# Antibody Fv variants against a HEPN domain-containing protein

Target, a HEPN domain-containing protein from the PVC group: MDNLTIEDLENLSKQRLKDAEVLYAAGRYDGAFYICGYAVELALKKKICITLGWDGYPGRGKGSEKYKSFKTHKFEDLLHFSGVEKKINKQFLSEWSIVMKWDPEIRYSSKKQTDGDAENLINSAKILLKCL

Starting Fv, with heavy (HC) and light (LC) chains each numbered sequentially: VH: EVQLQQSGPELVQPGASVKISCKTSGYDLADYVLHWVKQSHGKSLEWIGGIIPIYGIASYKQSFKDKATLTVDKSSSTAYMELNSLTSEDSAVYYCATLTYAYWGQGTLVTVSA VL: DILLTQSPAILSVSPGERVSFSCRASQSVSDFLHWFQQRINGSPRLLIEYATMLASGIPSRFSGSGSGTDFTLTINSVESEDIADYYCQQTNYAPPTFGSGTKLEIK

The two are predicted to dock like this:
């Protein structure tokens, strides 16, 4: 059981979105912003599994070495392989443009996120997760 | 303009192998999943598998895992599907498709006969 | 695997008529249902994406509707160039699967 299943990816995505909402309500805007991006990443990885006919996304374990570079957080790459890029670009471009600015390297930044930054990301993520 | 140009028809004997090419142009082959689809005469379409060319990672429908092998040559922008141990049930038209099935090759007829 | 049932197997209509193609999924595929046209000796051609979204370069006489398990492709006013087989495809579950097809004939 080395891979995150499609069910795992969906459940974890929903949990990360809930985590972001709780942090936002508590005034923890940096944390809310940071965690929210993972909700979108997990949903895109679920769609990649569906597109490729996989039971789950490659994790760490035996035989996963050839997938090493595929373990990416780059949303552009994830969207390309997801099978939903045209839907997103045609119907959800504004939400995507907000989400595209997310980067896991934010955990190393001293720059503060505003309540508006966090709110925009969370609202965009909610819309995107419904169409993924 | 995106184009997928497949190799020509194949007439082969049972037990042989065949390698079908799909040469791509008008987009970056590396960036998108390329799919292979089978259509037996007078029948519907059946997904064989797909490949992520930048990583060389292929995935297959379970019934094709021991039948098909998908590869890519990025330098020539060409995807390949090899079918092994051919039987009459493998006689079909085979398509490549990409950009979420928006672009299809012209198809390659494979005929397996004694 | 998700079974897509298309009905009827053959539609026969006169030019200018409105025609509808049915596709029913064995379980909900949300809006991840796509429609293809295949003319004789031709490759599949994407018509409709995500149940309702008209693909690039496709005439506006084509439209799609439905969600979940029941989907419809409609040609508002059939033209002679529309003689073809029509297939639905779902991409909500792995592996992607295609319907059995409906042949459109023009009287």
């Amino acid at each position: 059981m080395d891979n995150l299943t499609i069910e795992d990816l969906e459940n974890l995505s929903k949990q990360r979105l809930k985590d972001a909402e709780v942090l936002y309500a508590a005034g923890r805007y940096d944390g809310a912003f940071y965690i929210c991006g993972y909700a979108v990443e997990l949903a895109l990885k679920k769609k990649i599994c569906i597109t490729l006919g996989w039971d789950g996304y490659p994790g760490r374990g035996k035989g996963s070495e050839k997938y090493k570079s595929f373990k990416t957080h780059k949303f552009e790459d994830l969207l390309h392989f997801s099978g939903v890029e045209k839907k997103i670009n045609k119907q959800f471009l504004s939400e995507w443009s907000i989400v595209m600015k997310w980067d896991p390297e934010i955990r190393y930044s001293s720059k503060k996120q505003t309540d508006g930054d966090a709110e925009n990301l969370i609202n965009s993520a909610k819309i995107l997760l419904k169409c993924l | 303009e995106v184009q997928l140009q497949q190799s020509g028809p194949e007439l082969v004997q049972p037990g042989a192998s065949v390698k079908i090419s799909c040469k791509t142009s008008g987009y970056d082959l590396a960036d998108y999943v390329l799919h292979w689809v089978k259509q037996s005469h007078g029948k519907s379409l059946e997904w064989i598998g797909g490949i992520i060319p930048i990583y060389g990672i292929a995935s297959y429908k379970q019934s094709f895992k021991d039948k098909a092998t998908l590869t890519v040559d990025k330098s020539s922008s060409t995807a390949y599907m090899e079918l092994n141990s051919l039987t009459s049930e493998d006689s079909a038209v085979y398509y490549c498709a990409t950009l979420t099935y928006a672009y299809w090759g012209q198809g390659t007829l494979v005929t397996v006969s004694a | 695997d998700i079974l897509l049932t298309q009905s009827p197997a053959i539609l026969s209509v006169s030019p200018g008529e409105r025609v509808s193609f049915s596709c029913r999924a064995s379980q909900s595929v949300s809006d991840f249902l796509h429609w293809f046209q295949q003319r004789i000796n031709g490759s599949p051609r994407l018509l409709i994406e995500y149940a309702t979204m008209l693909a690039s370069g496709i005439p506006s006489r084509f439209s799609g509707s439905g969600s979940g398990t029941d989907f419809t492709l409609t040609i508002n006013s059939v033209e002679s160039e529309d003689i073809a087989d029509y297939y639905c495809q779902q991409t909500n579950y792995a592996p992607p699967t295609f319907g059995s097809g409906t042949k459109l004939e023009i009287k």

All structures and binding outcomes described here are computed rather than measured.

## HC Tyr55His and LC Phe32Leu

Pairing HC Tyr55His with LC Phe32Leu worsens predicted binding. In the starting design, HC Tyr55 in CDR-H2 rests against target Ser69, Phe70 and Phe81, while LC Phe32 in CDR-L1 meets target Lys47, Val84 and Leu132. Both replacements are smaller and may cover these surfaces less well, but the variant cannot be placed reliably.

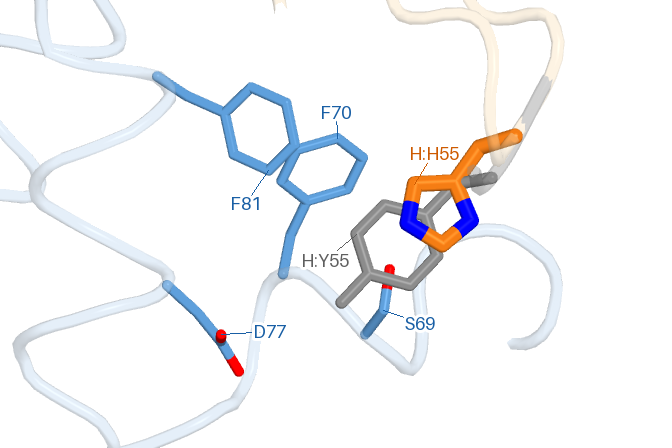
HC Tyr55His, with the old side chain gray, the new one orange, and target Ser69, Phe70, Asp77 and Phe81 blue. Only one of the repeated predictions is pictured each time, with dashes for its possible hydrogen bonds; some don't hold up in repeat predictions, and the text doesn't count them.

## HC Ile57Val and LC Tyr50Asn

With HC Ile57Val and LC Tyr50Asn, the Fv is expected to bind much as before. The shorter HC Val57 keeps target Trp54 and Tyr67 but loses Phe70. In CDR-L2, LC Asn50 still touches target Lys87 but lacks tyrosine's hydrogen bond to the Gly83 backbone. A new bond from HC Tyr32 to target Glu85 may compensate. Neither change is kept.

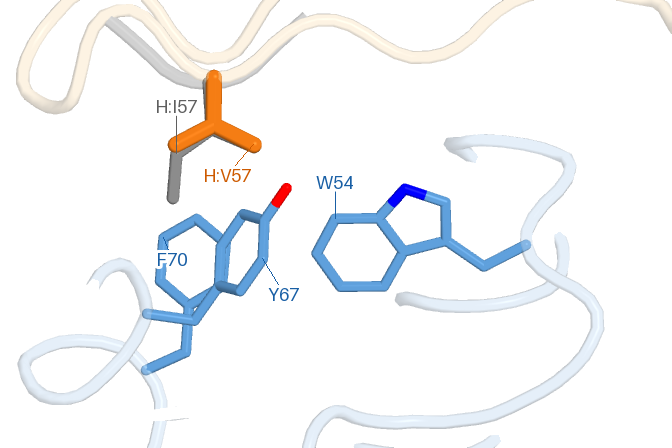
HC Ile57Val beside target Trp54, Tyr67 and Phe70.

## HC Ile57Val and LC Asn92Ile

If the Fv receives HC Ile57Val and LC Asn92Ile, it is predicted to bind less strongly. LC Asn92 in CDR-L3 only grazes target Lys47 and Ile50, and the variant yields no dependable pose. Since HC Val57 is tolerated in the previous pairing, suspicion falls on the branched, nonpolar LC Ile92.

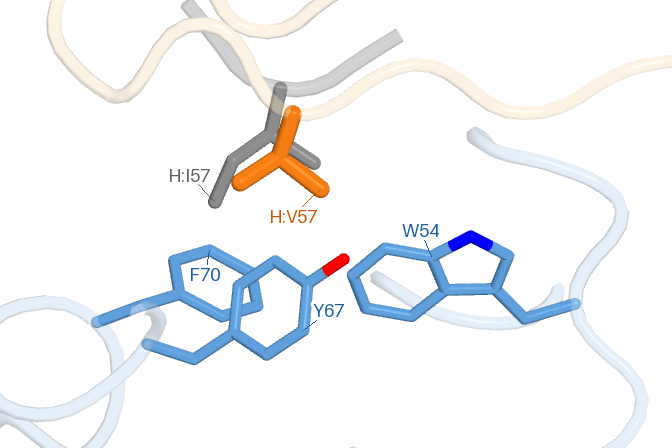
HC Ile57Val with target Trp54, Tyr67 and Phe70.

## HC Leu99Asp and LC Tyr50Glu

The computed affinity of the HC Leu99Asp, LC Tyr50Glu variant falls far below that of the starting design, still the best design so far. Originally, the HC Leu99 backbone in CDR-H3 hydrogen-bonds to target Lys86, and LC Tyr50 engages target Gly83 and Lys87. Stripping water from two carboxylates may cost more than these lysines repay, although the new contacts are too uncertain to tell.

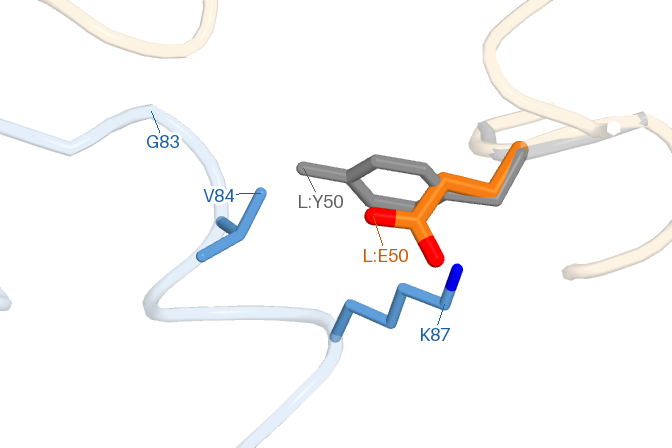
LC Tyr50Glu laid onto the earlier pose, with target Gly83, Val84 and Lys87.

## HC Thr100Glu and LC Tyr93His

Combining HC Thr100Glu with LC Tyr93His improves predicted binding. HC Thr100 in CDR-H3 touches target Gly83 and hydrogen-bonds to Lys86. The longer glutamate lies along target residues 83–86 and bonds to the backbone of Val84, Glu85 and Lys86. Backbone amides suit a carboxylate, which may outweigh the nearby like charge of target Glu85. HC Tyr32 also gains a bond to that residue.

LC His93, like the tyrosine, only brushes target Ile50, so the contacts point toward the glutamate without isolating its effect. Both changes are carried forward.

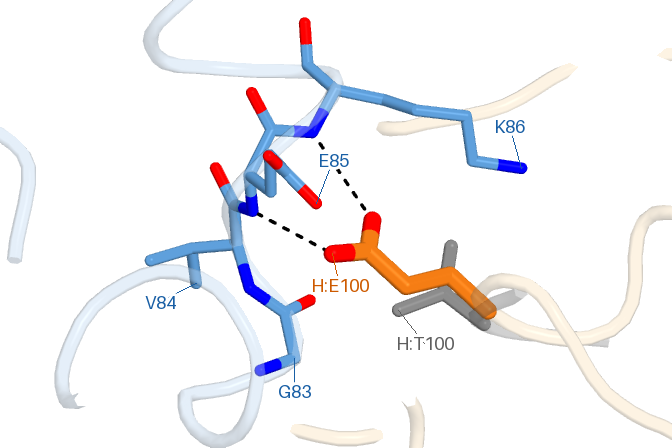
HC Thr100Glu beside target Gly83, Val84, Glu85 and Lys86.

## LC Phe32Leu and LC Pro96Ile

With LC Phe32Leu and LC Pro96Ile, modelled binding stays about the same, and neither is retained. Leucine loosens the contact with target Lys47 and Val84, while LC Tyr50 picks up the latter. LC position 96 remains marginal to target Ile50. This tolerance suggests that HC Tyr55His is the costlier change in the first variant, though the backgrounds differ.

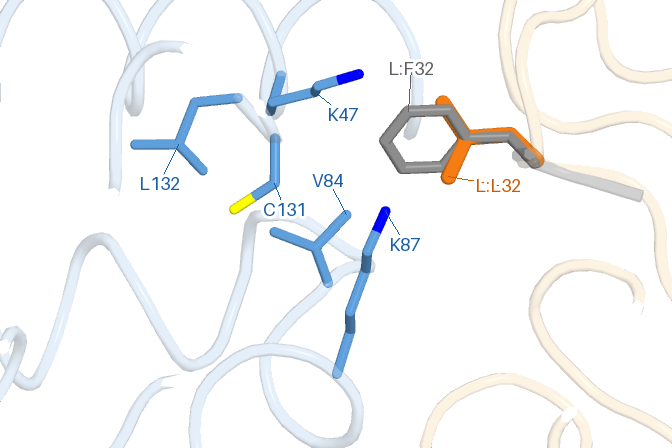
LC Phe32Leu with target Lys47, Val84, Lys87, Cys131 and Leu132.

## HC Ser59Thr and LC Glu49Ile

Given HC Ser59Thr and LC Glu49Ile, the Fv is expected to bind less strongly. HC Thr59 in CDR-H2 preserves serine's hydrogen bond to the target Leu52 backbone but loses the one to Trp54. In the framework, LC Ile49 touches target Lys86 and Lys90 but cannot form glutamate's salt bridge to Lys86. Either polar loss could explain the decline.

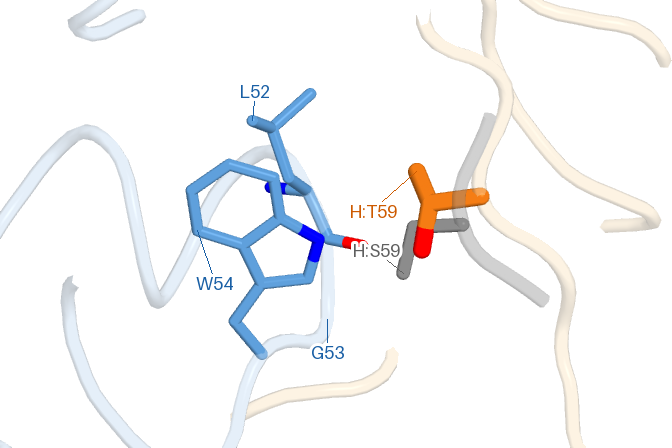
HC Ser59Thr beside target Leu52, Gly53 and Trp54.

## HC Tyr55Met and LC Asp31Tyr

In silico, affinity with HC Tyr55Met and LC Asp31Tyr declines relative to the best design so far. HC Met55 keeps target Ser69 and Phe70 but loses Phe81. In CDR-L1, LC Tyr31 gives up a salt bridge to target Lys87 and finds no stable partner, and LC Phe32 loses target Val84. Both charge pairing and nonpolar coverage appear to suffer.

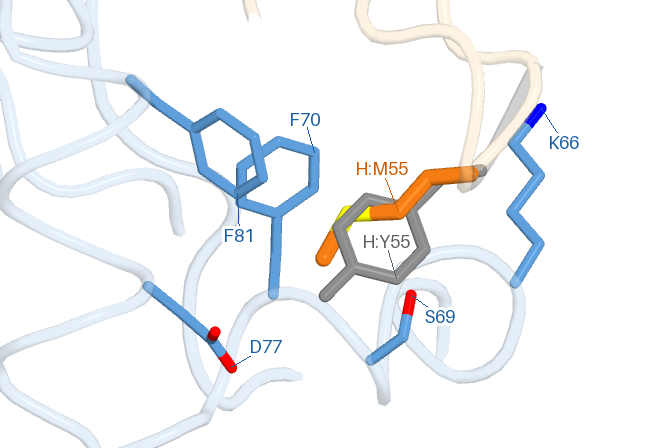
HC Tyr55Met with target Lys66, Ser69, Phe70, Asp77 and Phe81.

## HC Ile54Met and LC Tyr50Gln

Together, HC Ile54Met and LC Tyr50Gln strengthen predicted binding. HC Ile54 in CDR-H2 hardly reaches target Phe81, whereas the longer, flexible methionine settles against it. LC Gln50 keeps target Lys87 but loses the bond to Gly83. Elsewhere, HC Glu100 gains a salt bridge to target Lys86, and LC Met53 meets target Lys87. These gains plausibly outweigh the lost bond, and both changes are kept.

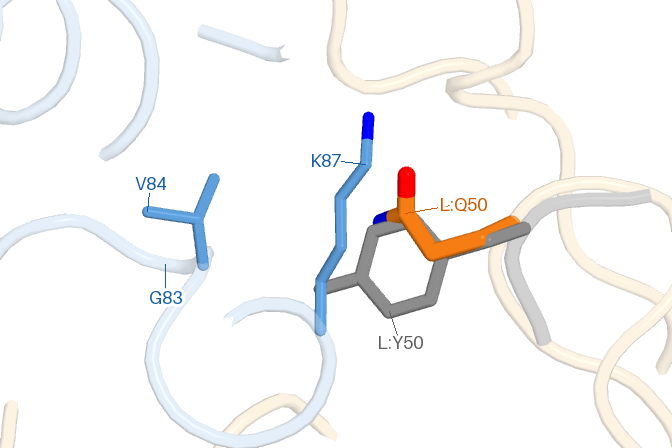
LC Tyr50Gln beside target Gly83, Val84 and Lys87.

## HC Glu100Asp and LC Gln50Tyr

With HC Glu100Asp and the reversion LC Gln50Tyr, the Fv is predicted to bind about as well as before. The shorter aspartate retains only target Gly83, losing the hydrogen bonds and salt bridge. LC Tyr50 recovers its bond to the target Gly83 backbone, but the contacts do not fully explain why binding holds. HC Glu100 and LC Gln50 remain.

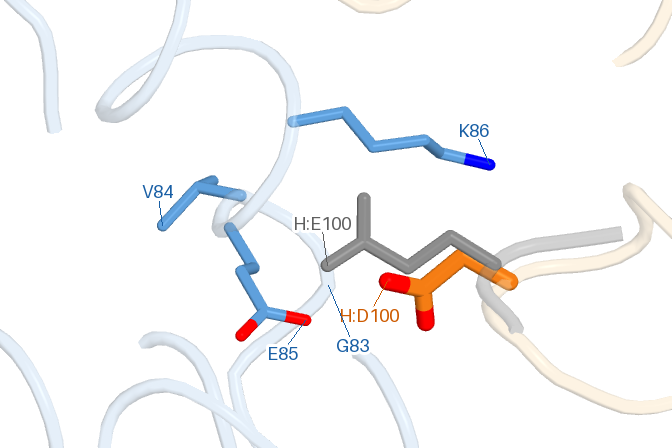
HC Glu100Asp with target Gly83, Val84, Glu85 and Lys86.

## HC Leu99Phe and LC Leu54Ala

If HC Leu99Phe and LC Leu54Ala are introduced, binding is expected to be about as strong. Both positions hydrogen-bond through their backbones, to target Lys86 and Lys90 respectively, and these bonds survive, which may explain the tolerance. HC Phe99 adds contact with target Lys86, while HC Glu100 loses its salt bridge there. Neither change is adopted.

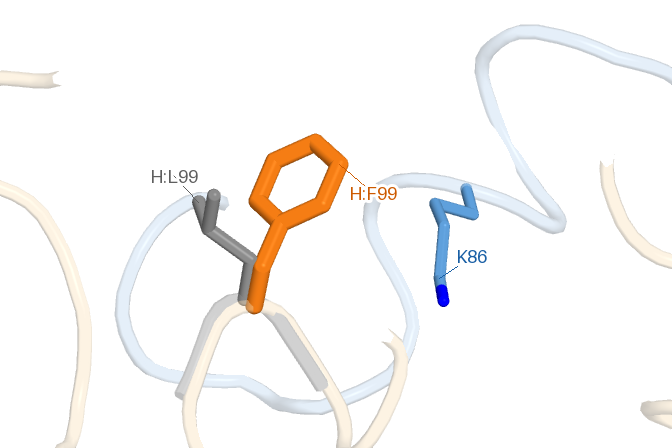
HC Leu99Phe beside target Lys86.

## HC Tyr32Glu and HC Tyr55Ile

Computed affinity with HC Tyr32Glu and HC Tyr55Ile drops far below that of the best design so far. In CDR-H1, HC Glu32 trades tyrosine's bonds to target His80 and Glu85 for one to the Lys86 backbone. HC Ile55 keeps target Phe70 and Phe81 but loses Ser69. The Fv shifts, taking HC Val33 off target Leu52 and Phe81 and onto Gly83. Repulsion from target Glu85 and loss of the HC Tyr55 ring may both contribute.

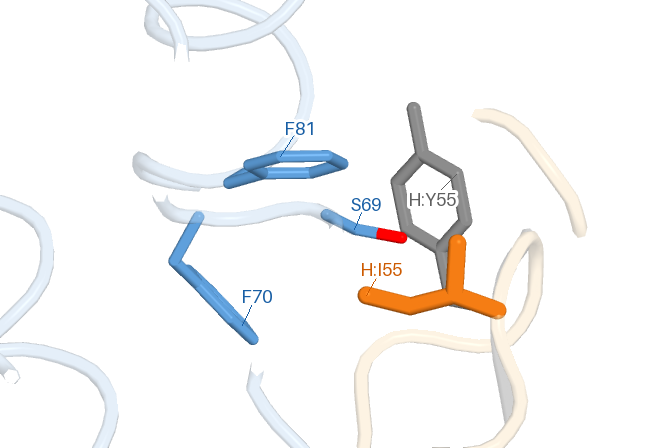
HC Tyr55Ile, with the old binder laid onto the new pose, beside target Ser69, Phe70 and Phe81.

## HC Tyr32Ser and HC Ile52Val

Introducing HC Tyr32Ser with HC Ile52Val improves modelled binding, and both are kept. HC Ser32 only skims target His80, giving up the bonds to it and Glu85. HC Val52 retains isoleucine's contacts with target Leu52, Phe70 and Phe81, while HC Ile57 loses target Trp54. These contacts do not explain the gain, though smaller side chains might ease the fit. Loss of the HC Tyr32 ring alone therefore seems unlikely to explain the previous decline.

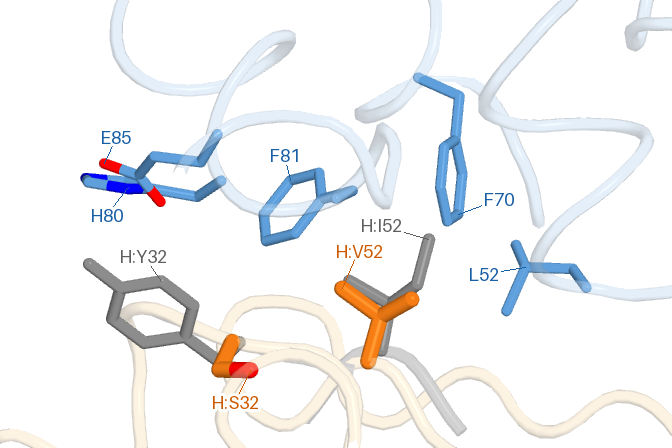
HC Ile52Val and HC Tyr32Ser with target Leu52, Phe70, His80, Phe81 and Glu85.

## HC Asp31Tyr and HC Tyr55Ala

With HC Asp31Tyr and HC Tyr55Ala, the Fv is predicted to bind less tightly. HC position 31 touches target His80 either way. HC Ala55 scarcely reaches target Ser69 and Phe70, and loses Phe81 and the bond that tyrosine now makes to the Ser69 backbone. HC Ser59 also loses its bond to target Trp54, suggesting a wider loosening of CDR-H2.

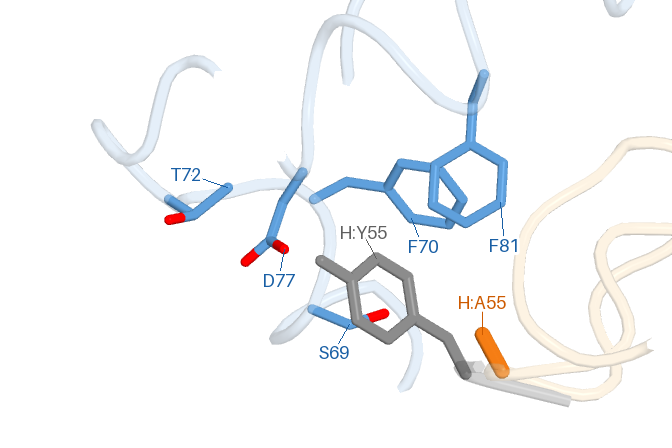
HC Tyr55Ala with target Ser69, Phe70, Thr72, Asp77 and Phe81.

## LC Leu54Lys and LC Asn92Phe

Given LC Leu54Lys and LC Asn92Phe, the Fv is expected to bind far less strongly. No trustworthy pose emerges, so explanations are tentative. LC Lys54 puts a positive charge where the backbone previously bonds to target Lys90, and the bulky LC Phe92 may crowd target Lys47 and Ile50.

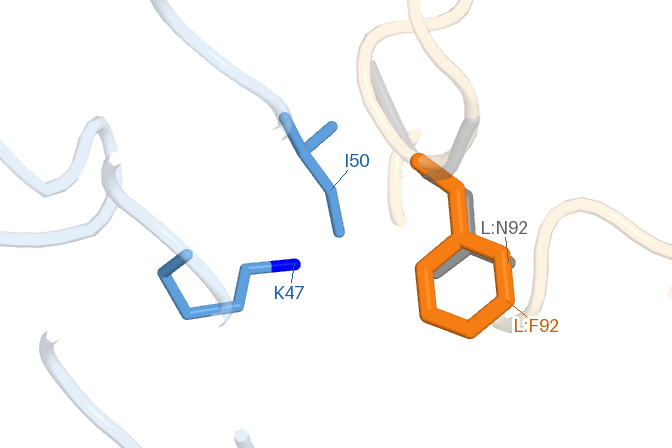
LC Asn92Phe laid onto the earlier pose, with target Lys47 and Ile50.

## Resulting design and target preferences

The best design overall carries HC Tyr32Ser, Ile52Val, Ile54Met and Thr100Glu, with LC Tyr50Gln and Tyr93His. It is predicted to bind far better than the start, through a confidently modelled interface.

Final Fv: VH: EVQLQQSGPELVQPGASVKISCKTSGYDLADSVLHWVKQSHGKSLEWIGGIVPMYGIASYKQSFKDKATLTVDKSSSTAYMELNSLTSEDSAVYYCATLEYAYWGQGTLVTVSA VL: DILLTQSPAILSVSPGERVSFSCRASQSVSDFLHWFQQRINGSPRLLIEQATMLASGIPSRFSGSGSGTDFTLTINSVESEDIADYYCQQTNHAPPTFGSGTKLEIK

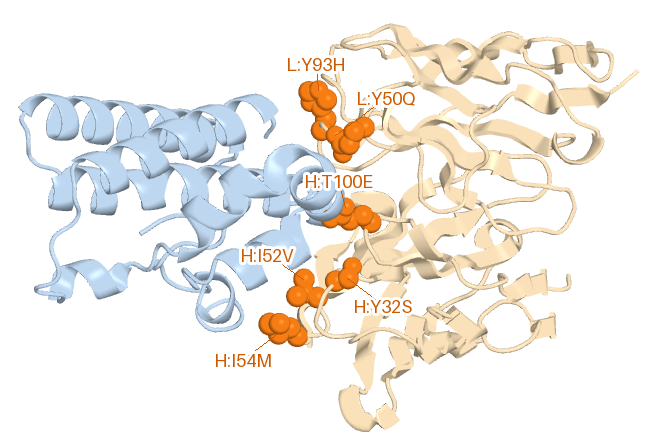
The final complex, with the target pale blue, the binder pale orange and side chains that differ from the start as orange spheres.

The predictions favor nonpolar side chains at HC 33, 47, 52, 54 and 57 over the target patch formed by Leu52, Tyr67, Phe70 and Phe81, flanked by aromatic HC Tyr55 and hydrogen-bonding HC Ser59. Target Lys86 and Lys87 favor acidic partners at LC 49 and LC 31. HC Glu100 suits the target backbone at 84–86, although aspartate holds up when paired with LC Tyr50. LC 50 accepts several neutral polar residues, and HC 32 can be small.

The predictions disfavor variants that replace HC Tyr55, remove the LC salt bridges or make LC 92 bulky and hydrophobic, as well as those with acids at HC 32, HC 99 or LC 50, or lysine at LC 54. Because every change comes paired with another, each single-position preference remains an inference.